The target is the GrpE protein homolog from Mesangiospermae, possibly a single domain of it.

Target sequence: MLQNFAKSLLDVADNLERASSVVKESFSKIDASKDSVGAVPLLKTLLEGVEMTEKLLLEVFRKFGVEKYDPTNEQFDPHRHHAVFQIPDASKPPGTVAVVLKPGYMLYNRIIRPAEVGEQQ

Starting nanobody, numbered sequentially along the chain: QVQLVESGGGLVQAGGSLRLSCAASGRDFEDMVTGWFRQAPGKERDIVAAISTGATRTYYADSVKGRFTISRDNAKNTVYLQMNSLKPEDTAVYYCNALHRDEETGEKYLSWGQGTQVTVSS

The predicted pose of the binder on its target:
């Protein structure tokens, strides 16, 4: 029961990460000097709320043994990682996780979602 | 389970630009990691760019960084590759892909499009 509930919430975590990233990117394009209605402070407050919600969700996950992991620079492990492509650049040792496109999650010591990665060739 | 069709290729002069599109049909495209690959004559198919499900994370091969931009529009089930400052060495057949995981079986499926030719003349 707990494992299935946690799996169902992983999409919520992904969407919170997306929401905060999109808002941050949009803020870099807004000219605050042209904000005659005060929209910039409201959007900043909203962004802070989204970021806090994301943080709190991950803290709740951790309290119940669910941990997000990002295996960048770790050795590729087919039990924990799904390689979606290989990178031919020799900047890192072969078999290293060069980039993480989708983070993984564990419930205590059990993988409930493998990370989706680009593996160094 | 997902079908991919690339478009937007063609002949362009060096220094020019093209935008490739990869239209997906089927379900669950928004839940897939997608990317662009290319294969020049006599060479292996190599990664060009990849983009996460939420478009929050991207990867670019060193040979295209700063010139190419991958993006996705989940409302249109489409991934794009904006190619600027094209060089003759960018000449290749460009393929998009999508990685899909069957929720019932856990099995991983990699779908490819049929490719679109990009030719950059000097």
């Amino acid at each position: 029961m707990l494992q299935n509930f946690a799996k169902s919430l992983l999409d919520v975590a992904d969407n919170l990460e997306r929401a905060s990233s999109v808002v941050k990117e949009s803020f870099s394009k807004i000219d605050a000097s042209k904000d005659s209605v005060g929209a910039v402070p409201l959007l900043k407050t909203l962004l802070e709320g989204v970021e806090m919600t994301e943080k709190l969700l991950l803290e709740v996950f951790r309290k119940f043994g669910v941990e997000k992991y990002d295996p960048t620079n770790e050795q590729f492990d087919p039990h924990r990682h799904h390689a979606v492509f290989q990178i031919p650049d020799a900047s890192k040792p072969p078999g290293t996780v060069a980039v993480v496109l989708k983070p993984g999650y564990m419930l205590y010591n059990r993988i409930i979602r493998p990370a989706e990665v680009g593996e160094q060739q | 389970q997902v079908q991919l069709v690339e478009s937007g290729g063609g002949l362009v002069q060096a220094g020019g630009s093209l935008r490739l599109s990869c239209a997906a049909s089927g379900r669950d495209f928004e839940d897939m990691v997608t990317g662009w690959f290319r294969q020049a004559p006599g060479k292996e198919r190599d990664i060009v760019a990849a983009i996460s499900t939420g478009a929050t994370r991207t990867y670019y091969a060193d040979s295209v960084k700063g010139r190419f931009t991958i993006s996705r529009d989940n409302a249109k089930n489409t991934v794009y590759l904006q190619m600027n400052s094209l060089k003759p060495e960018d000449t290749a057949v460009y393929y998009c892909n999508a990685l899909h995981r069957d929720e019932e079986t856990g099995e991983k499926y990699l779908s490819w499009g049929q490719g679109t030719q990009v030719t950059v003349s000097s």

All structures and outcomes described here were computed, not measured in an experiment.

## Variant 1: S52L+R57W

Placed in the starting nanobody, S52L+R57W appeared unfavorable to predicted binding. In the binder's CDR2, both original residues had rested against target L101. R57 had also formed salt bridges with target E17 and D70 and a hydrogen bond to the backbone of target V100. The variant could not be placed reliably, plausibly because tryptophan cannot replace those charge pairs, although the leucine may have contributed.

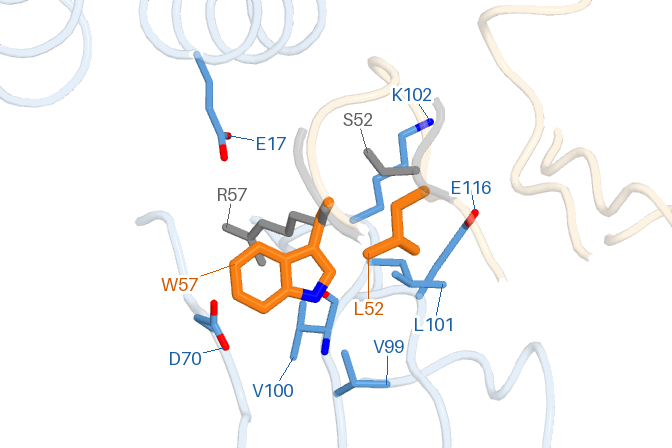
S52L+R57W laid onto the earlier pose, with old side chains gray, new ones orange, and target residues, including E17, D70 and L101, blue. The close-ups each come from a single predicted structure, whose polar contacts are dashed; some don't hold up in repeat predictions, and the text doesn't count them.

## Variant 2: G54Y

With G54Y, the binder's engagement with the target was predicted to be preserved. This CDR2 glycine had only grazed target R18, whereas tyrosine lay against the target's helical D14 and R18. The extra contact brought no evident benefit, and the starting design remained the current lead.

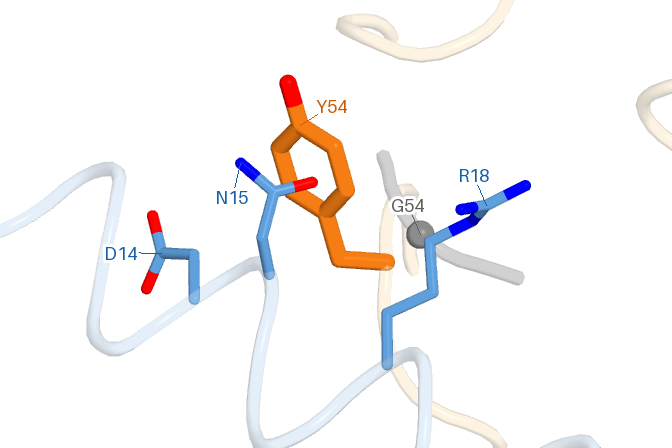
G54Y beside target D14, N15 and R18.

## Variant 3: A50L+S52W

Modelled binding after A50L+S52W was reduced. Binder A50 had sat against target F85, and binder S52 against target L101. With both CDR2 residues enlarged, no dependable binding arrangement emerged, suggesting too little room over these target strands for at least one of them.

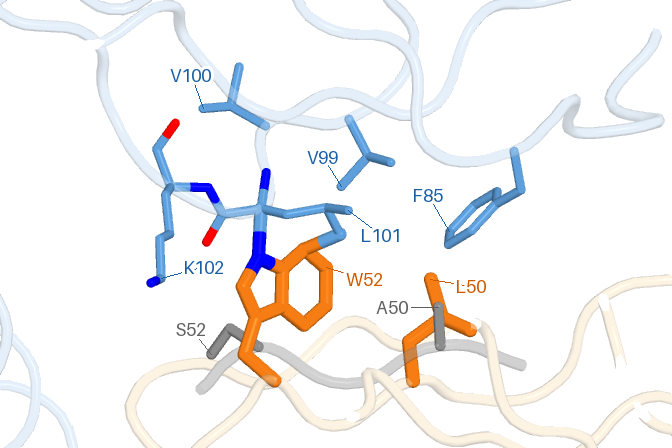
A50L+S52W near target F85, V99 and L101.

## Variant 4: R57V

R57V alone seemed, in the prediction, to work against binding, and left the nanobody's position uncertain. Valine is short and neutral, so it could not reproduce the arginine's salt bridges to target E17 and D70 or its hydrogen bond to V100. Those interactions apparently outweighed any repulsion between the arginine and nearby target K68.

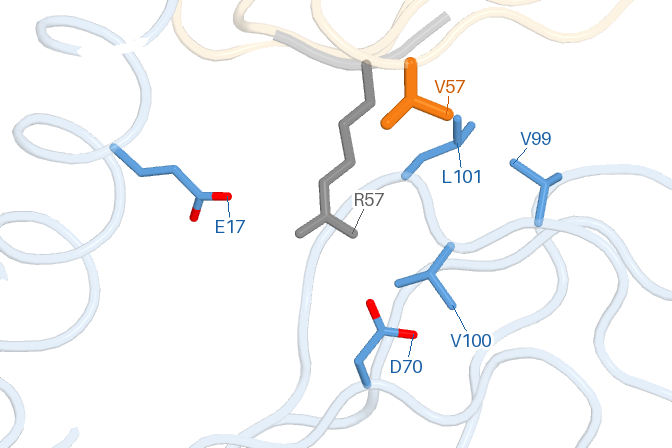
R57V with target E17, D70, V100 and L101.

## Variant 5: V33R+K108L

Once the binder took on V33R+K108L, its engagement was expected to be impaired. V33 in CDR1 had touched target L101, and K108 in CDR3 had touched target H82. No trustworthy complex was obtained. Putting a charge against a hydrophobic leucine may have been costly, but neither change was tested alone.

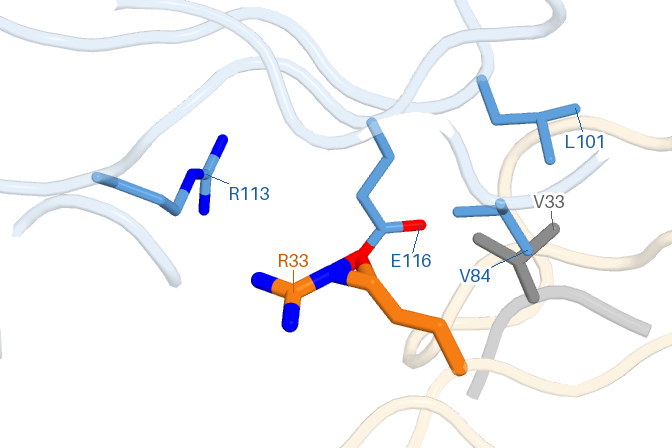
V33R among target V84, L101, R113 and E116.

## Variant 6: A50Y

Predicted binding fell after A50Y. The alanine's methyl group had fitted against target F85, while the tyrosine variant found no convincing fit. Two aromatic rings can pair well if there is space, and this result, like the earlier variant containing A50L, suggested there was little.

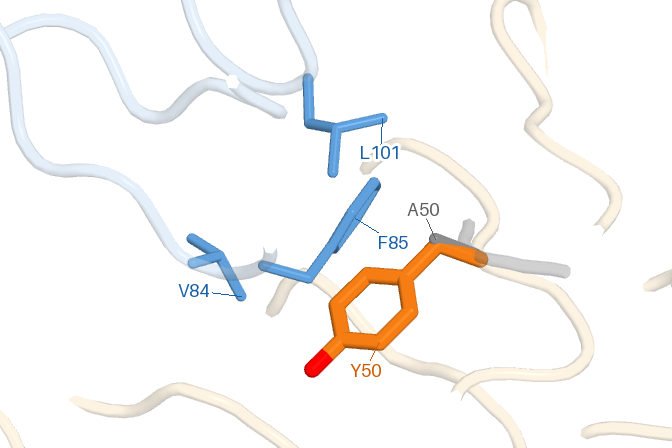
A50Y next to target V84, F85 and L101.

## Variant 7: T53S

In the current lead, T53S looked inconsequential for computed binding. The CDR2 threonine had brushed target K102, and serine brushed both K102 and E116. Losing a methyl group at such a marginal contact probably mattered little, and the change was not kept.

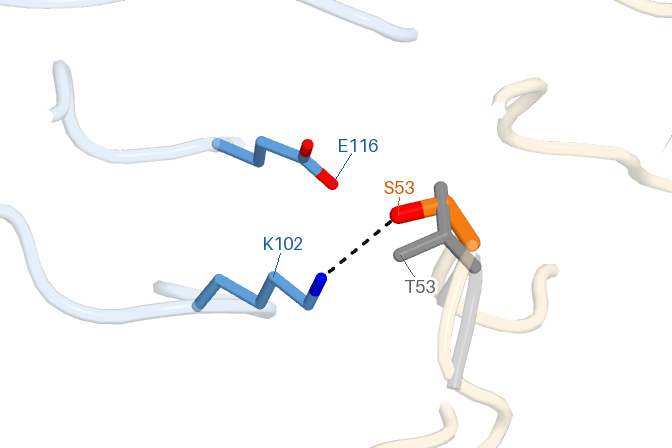
T53S near target K102 and E116, with the old binder laid onto the new pose.

## Variant 8: V33I

When the binder carried V33I, its predicted engagement was enhanced. Isoleucine kept the valine's contact with target L101 and also reached target E116. One extra carbon likely filled spare room while preserving the branched, hydrophobic character that suits a neighboring leucine. This variant became the current lead.

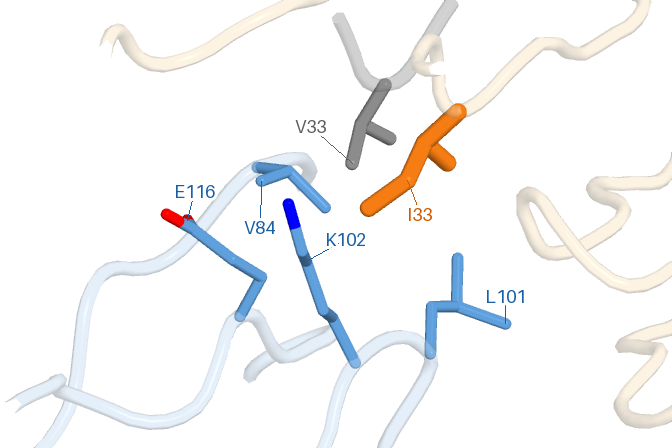
V33I among target V84, L101, K102 and E116.

## Variant 9: R101G

Computed binding after R101G was essentially unchanged. Binder R101, in CDR3, had hydrogen-bonded to target H82 and leaned on both H82 and E116, whereas glycine made no lasting contact. Binder K108 gained a salt bridge with target E116, which may have offset the loss. The current lead retained its arginine.

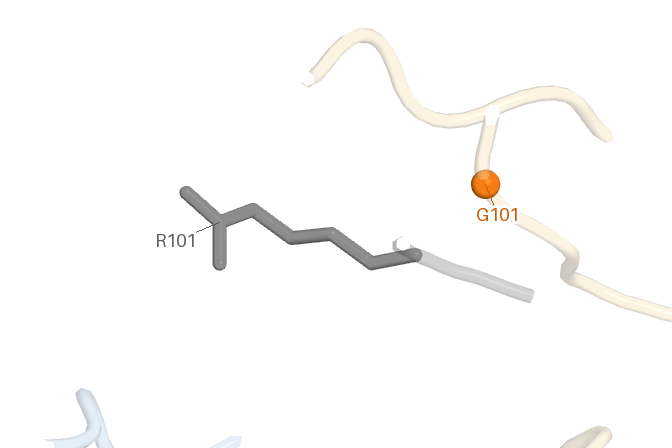
R101G with the old binder laid onto the new pose and no target residue close enough to draw.

## Variant 10: E30S

E30S seemed to make little difference to modelled binding. The CDR1 glutamate had only skimmed target R18, too slightly, it appeared, for their opposite charges to count. Serine had no consistent partner, and although binder I47 picked up a contact with target I87, the change was not carried forward.

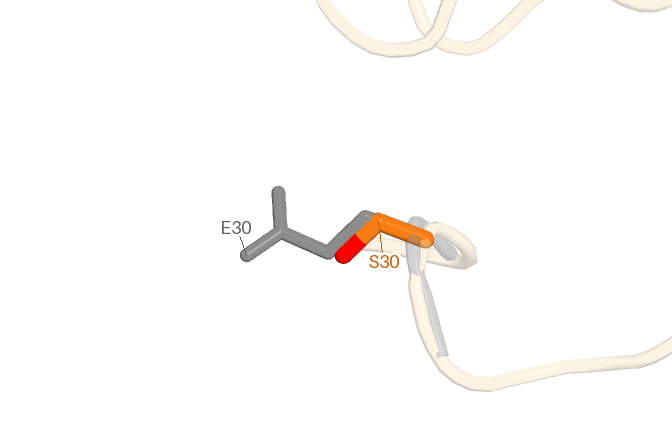
E30S with the old binder laid onto the new pose and no target residue within drawing range.

## Variant 11: Y59V

With Y59V, engagement was predicted to be severely impaired. The CDR2 tyrosine had spread across target F85, I87 and V99, a hydrophobic patch on the strands. The variant had no reliable placement. Valine is hydrophobic too, so the ring's reach and broad face were probably what mattered.

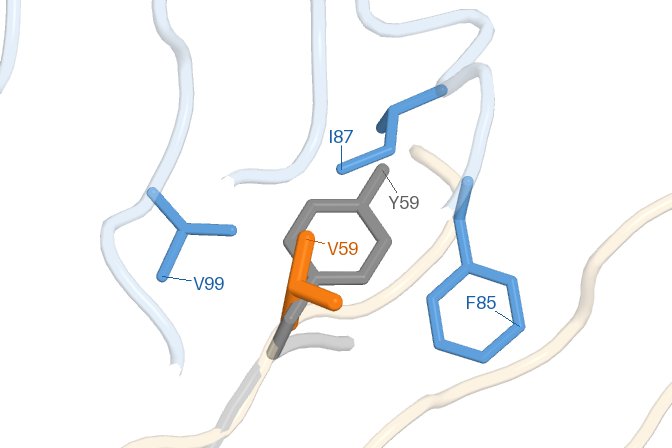
Y59V facing target F85, I87 and V99.

## Variant 12: L99Y

Predicted binding improved after L99Y. In CDR3, the leucine had touched target V84, and tyrosine held that contact while extending to target E116. A ring with a polar tip plausibly suited this partly hydrophobic, partly charged surface. In the binder's framework, D46 and I47 also gained contacts with target P88 and I87, respectively. L99Y joined V33I in the current lead.

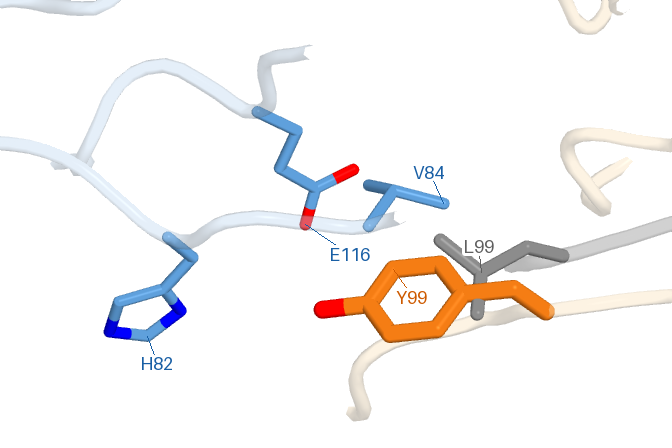
L99Y with target H82, V84 and E116.

## Variant 13: S52V+R57V

Added to the current lead, S52V+R57V appeared strongly unfavorable to predicted binding. Binder S52 had by now only a faint contact with target L101. Binder R57 had still bridged target E17 and D70, bonded to the V100 backbone and lain along L101 and P103. No credible complex was found for the variant. Since R57V had already hurt alone, losing the arginine was the likelier cause.

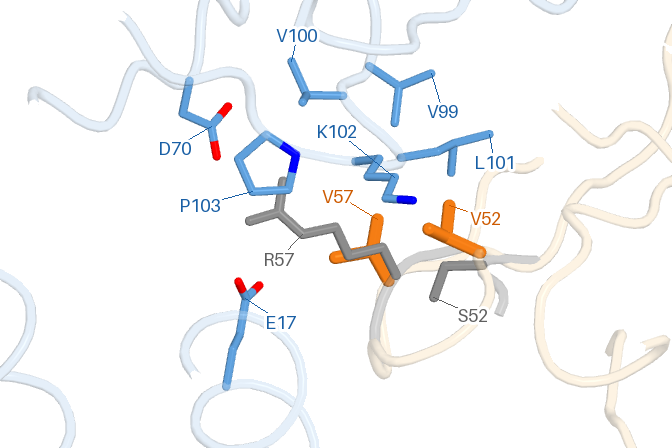
S52V+R57V laid onto the earlier pose, near target E17, D70, L101 and P103.

## Variant 14: G54T+R101Y

Once the binder took on G54T+R101Y, its engagement was expected to strengthen. T54 settled against target R18, which glycine had hardly reached. Y101 lost the arginine's hydrogen bond to target H82 but stayed against H82 and P114, ring-bearing residues that often pair well with aromatics. Binder E103 also came into contact with target R113. Neither change could be credited separately, and both entered the current lead.

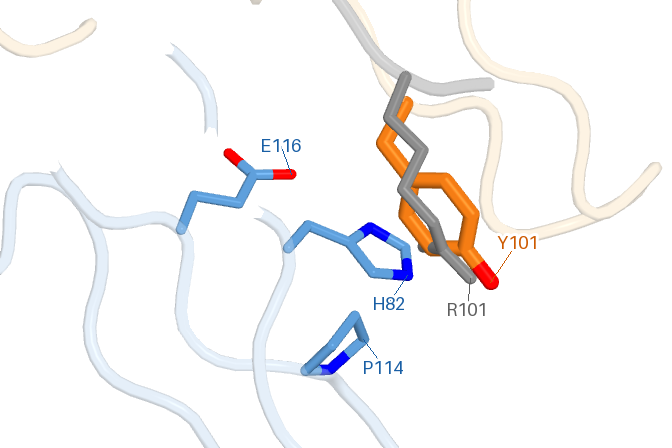
R101Y beside target H82, P114 and E116.

## Variant 15: T53S+E103L

Modelled binding after T53S+E103L was improved. Binder position 53 made no stable contact before or after, while L103 in CDR3 lay against target R113, as the glutamate had. T53S had been neutral in an earlier background, which pointed tentatively to E103L. Leucine may suit the hydrocarbon stretch of that arginine, but the contacts alone did not explain the gain. Both changes were kept.

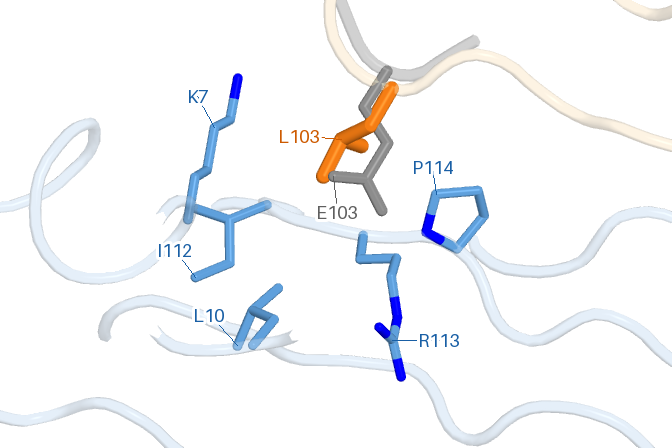
E103L among target K7, L10, I112, R113 and P114.

## Variant 16: I33W+Y101R

I33W+Y101R seemed highly detrimental to computed binding. Binder I33 had nestled among target V84, L101 and E116, and binder Y101 against target H82 and P114. The variant could not be positioned with confidence and was dropped. Earlier leads had accommodated arginine at binder position 101, so crowding by tryptophan was the more plausible explanation.

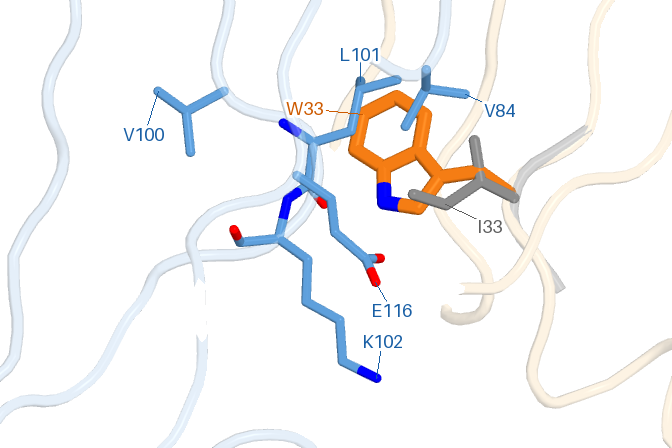
I33W laid onto the earlier pose, near target V84, L101 and E116.

## The resulting design

The best design carried V33I+T53S+G54T+L99Y+R101Y+E103L. It was predicted to bind far better than the starting nanobody, and its interface was modelled with confidence.

Final sequence: QVQLVESGGGLVQAGGSLRLSCAASGRDFEDMITGWFRQAPGKERDIVAAISSTATRTYYADSVKGRFTISRDNAKNTVYLQMNSLKPEDTAVYYCNAYHYDLETGEKYLSWGQGTQVTVSS

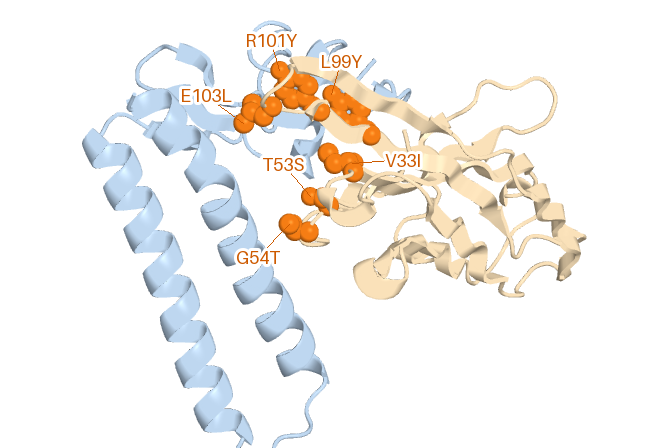
The whole final complex, with the target pale blue, the binder pale orange and side chains that differ from the start as orange spheres.

## What the predictions favored

The predictions favored two anchors in the binder's CDR2: arginine at 57, pairing with target E17 and D70, and tyrosine at 59, covering target F85, I87 and V99. Binder F37, I47 and a small residue at 50 completed the packing around target F85.

Around that core, they favored a medium-sized hydrophobic side chain at binder position 33, against target L101, and tyrosine at 99, spanning target V84 and E116. Binder T54, Y101 and L103, facing target R18, H82 and R113 respectively, were supported only by paired changes. Binder positions 30 and 53 tolerated serine.

The predictions argued against replacing binder R57 or shrinking Y59, and against bulk at position 50. Less certainly, because they came only in pairs, larger residues at 52 and arginine or tryptophan at 33 were also changes to avoid.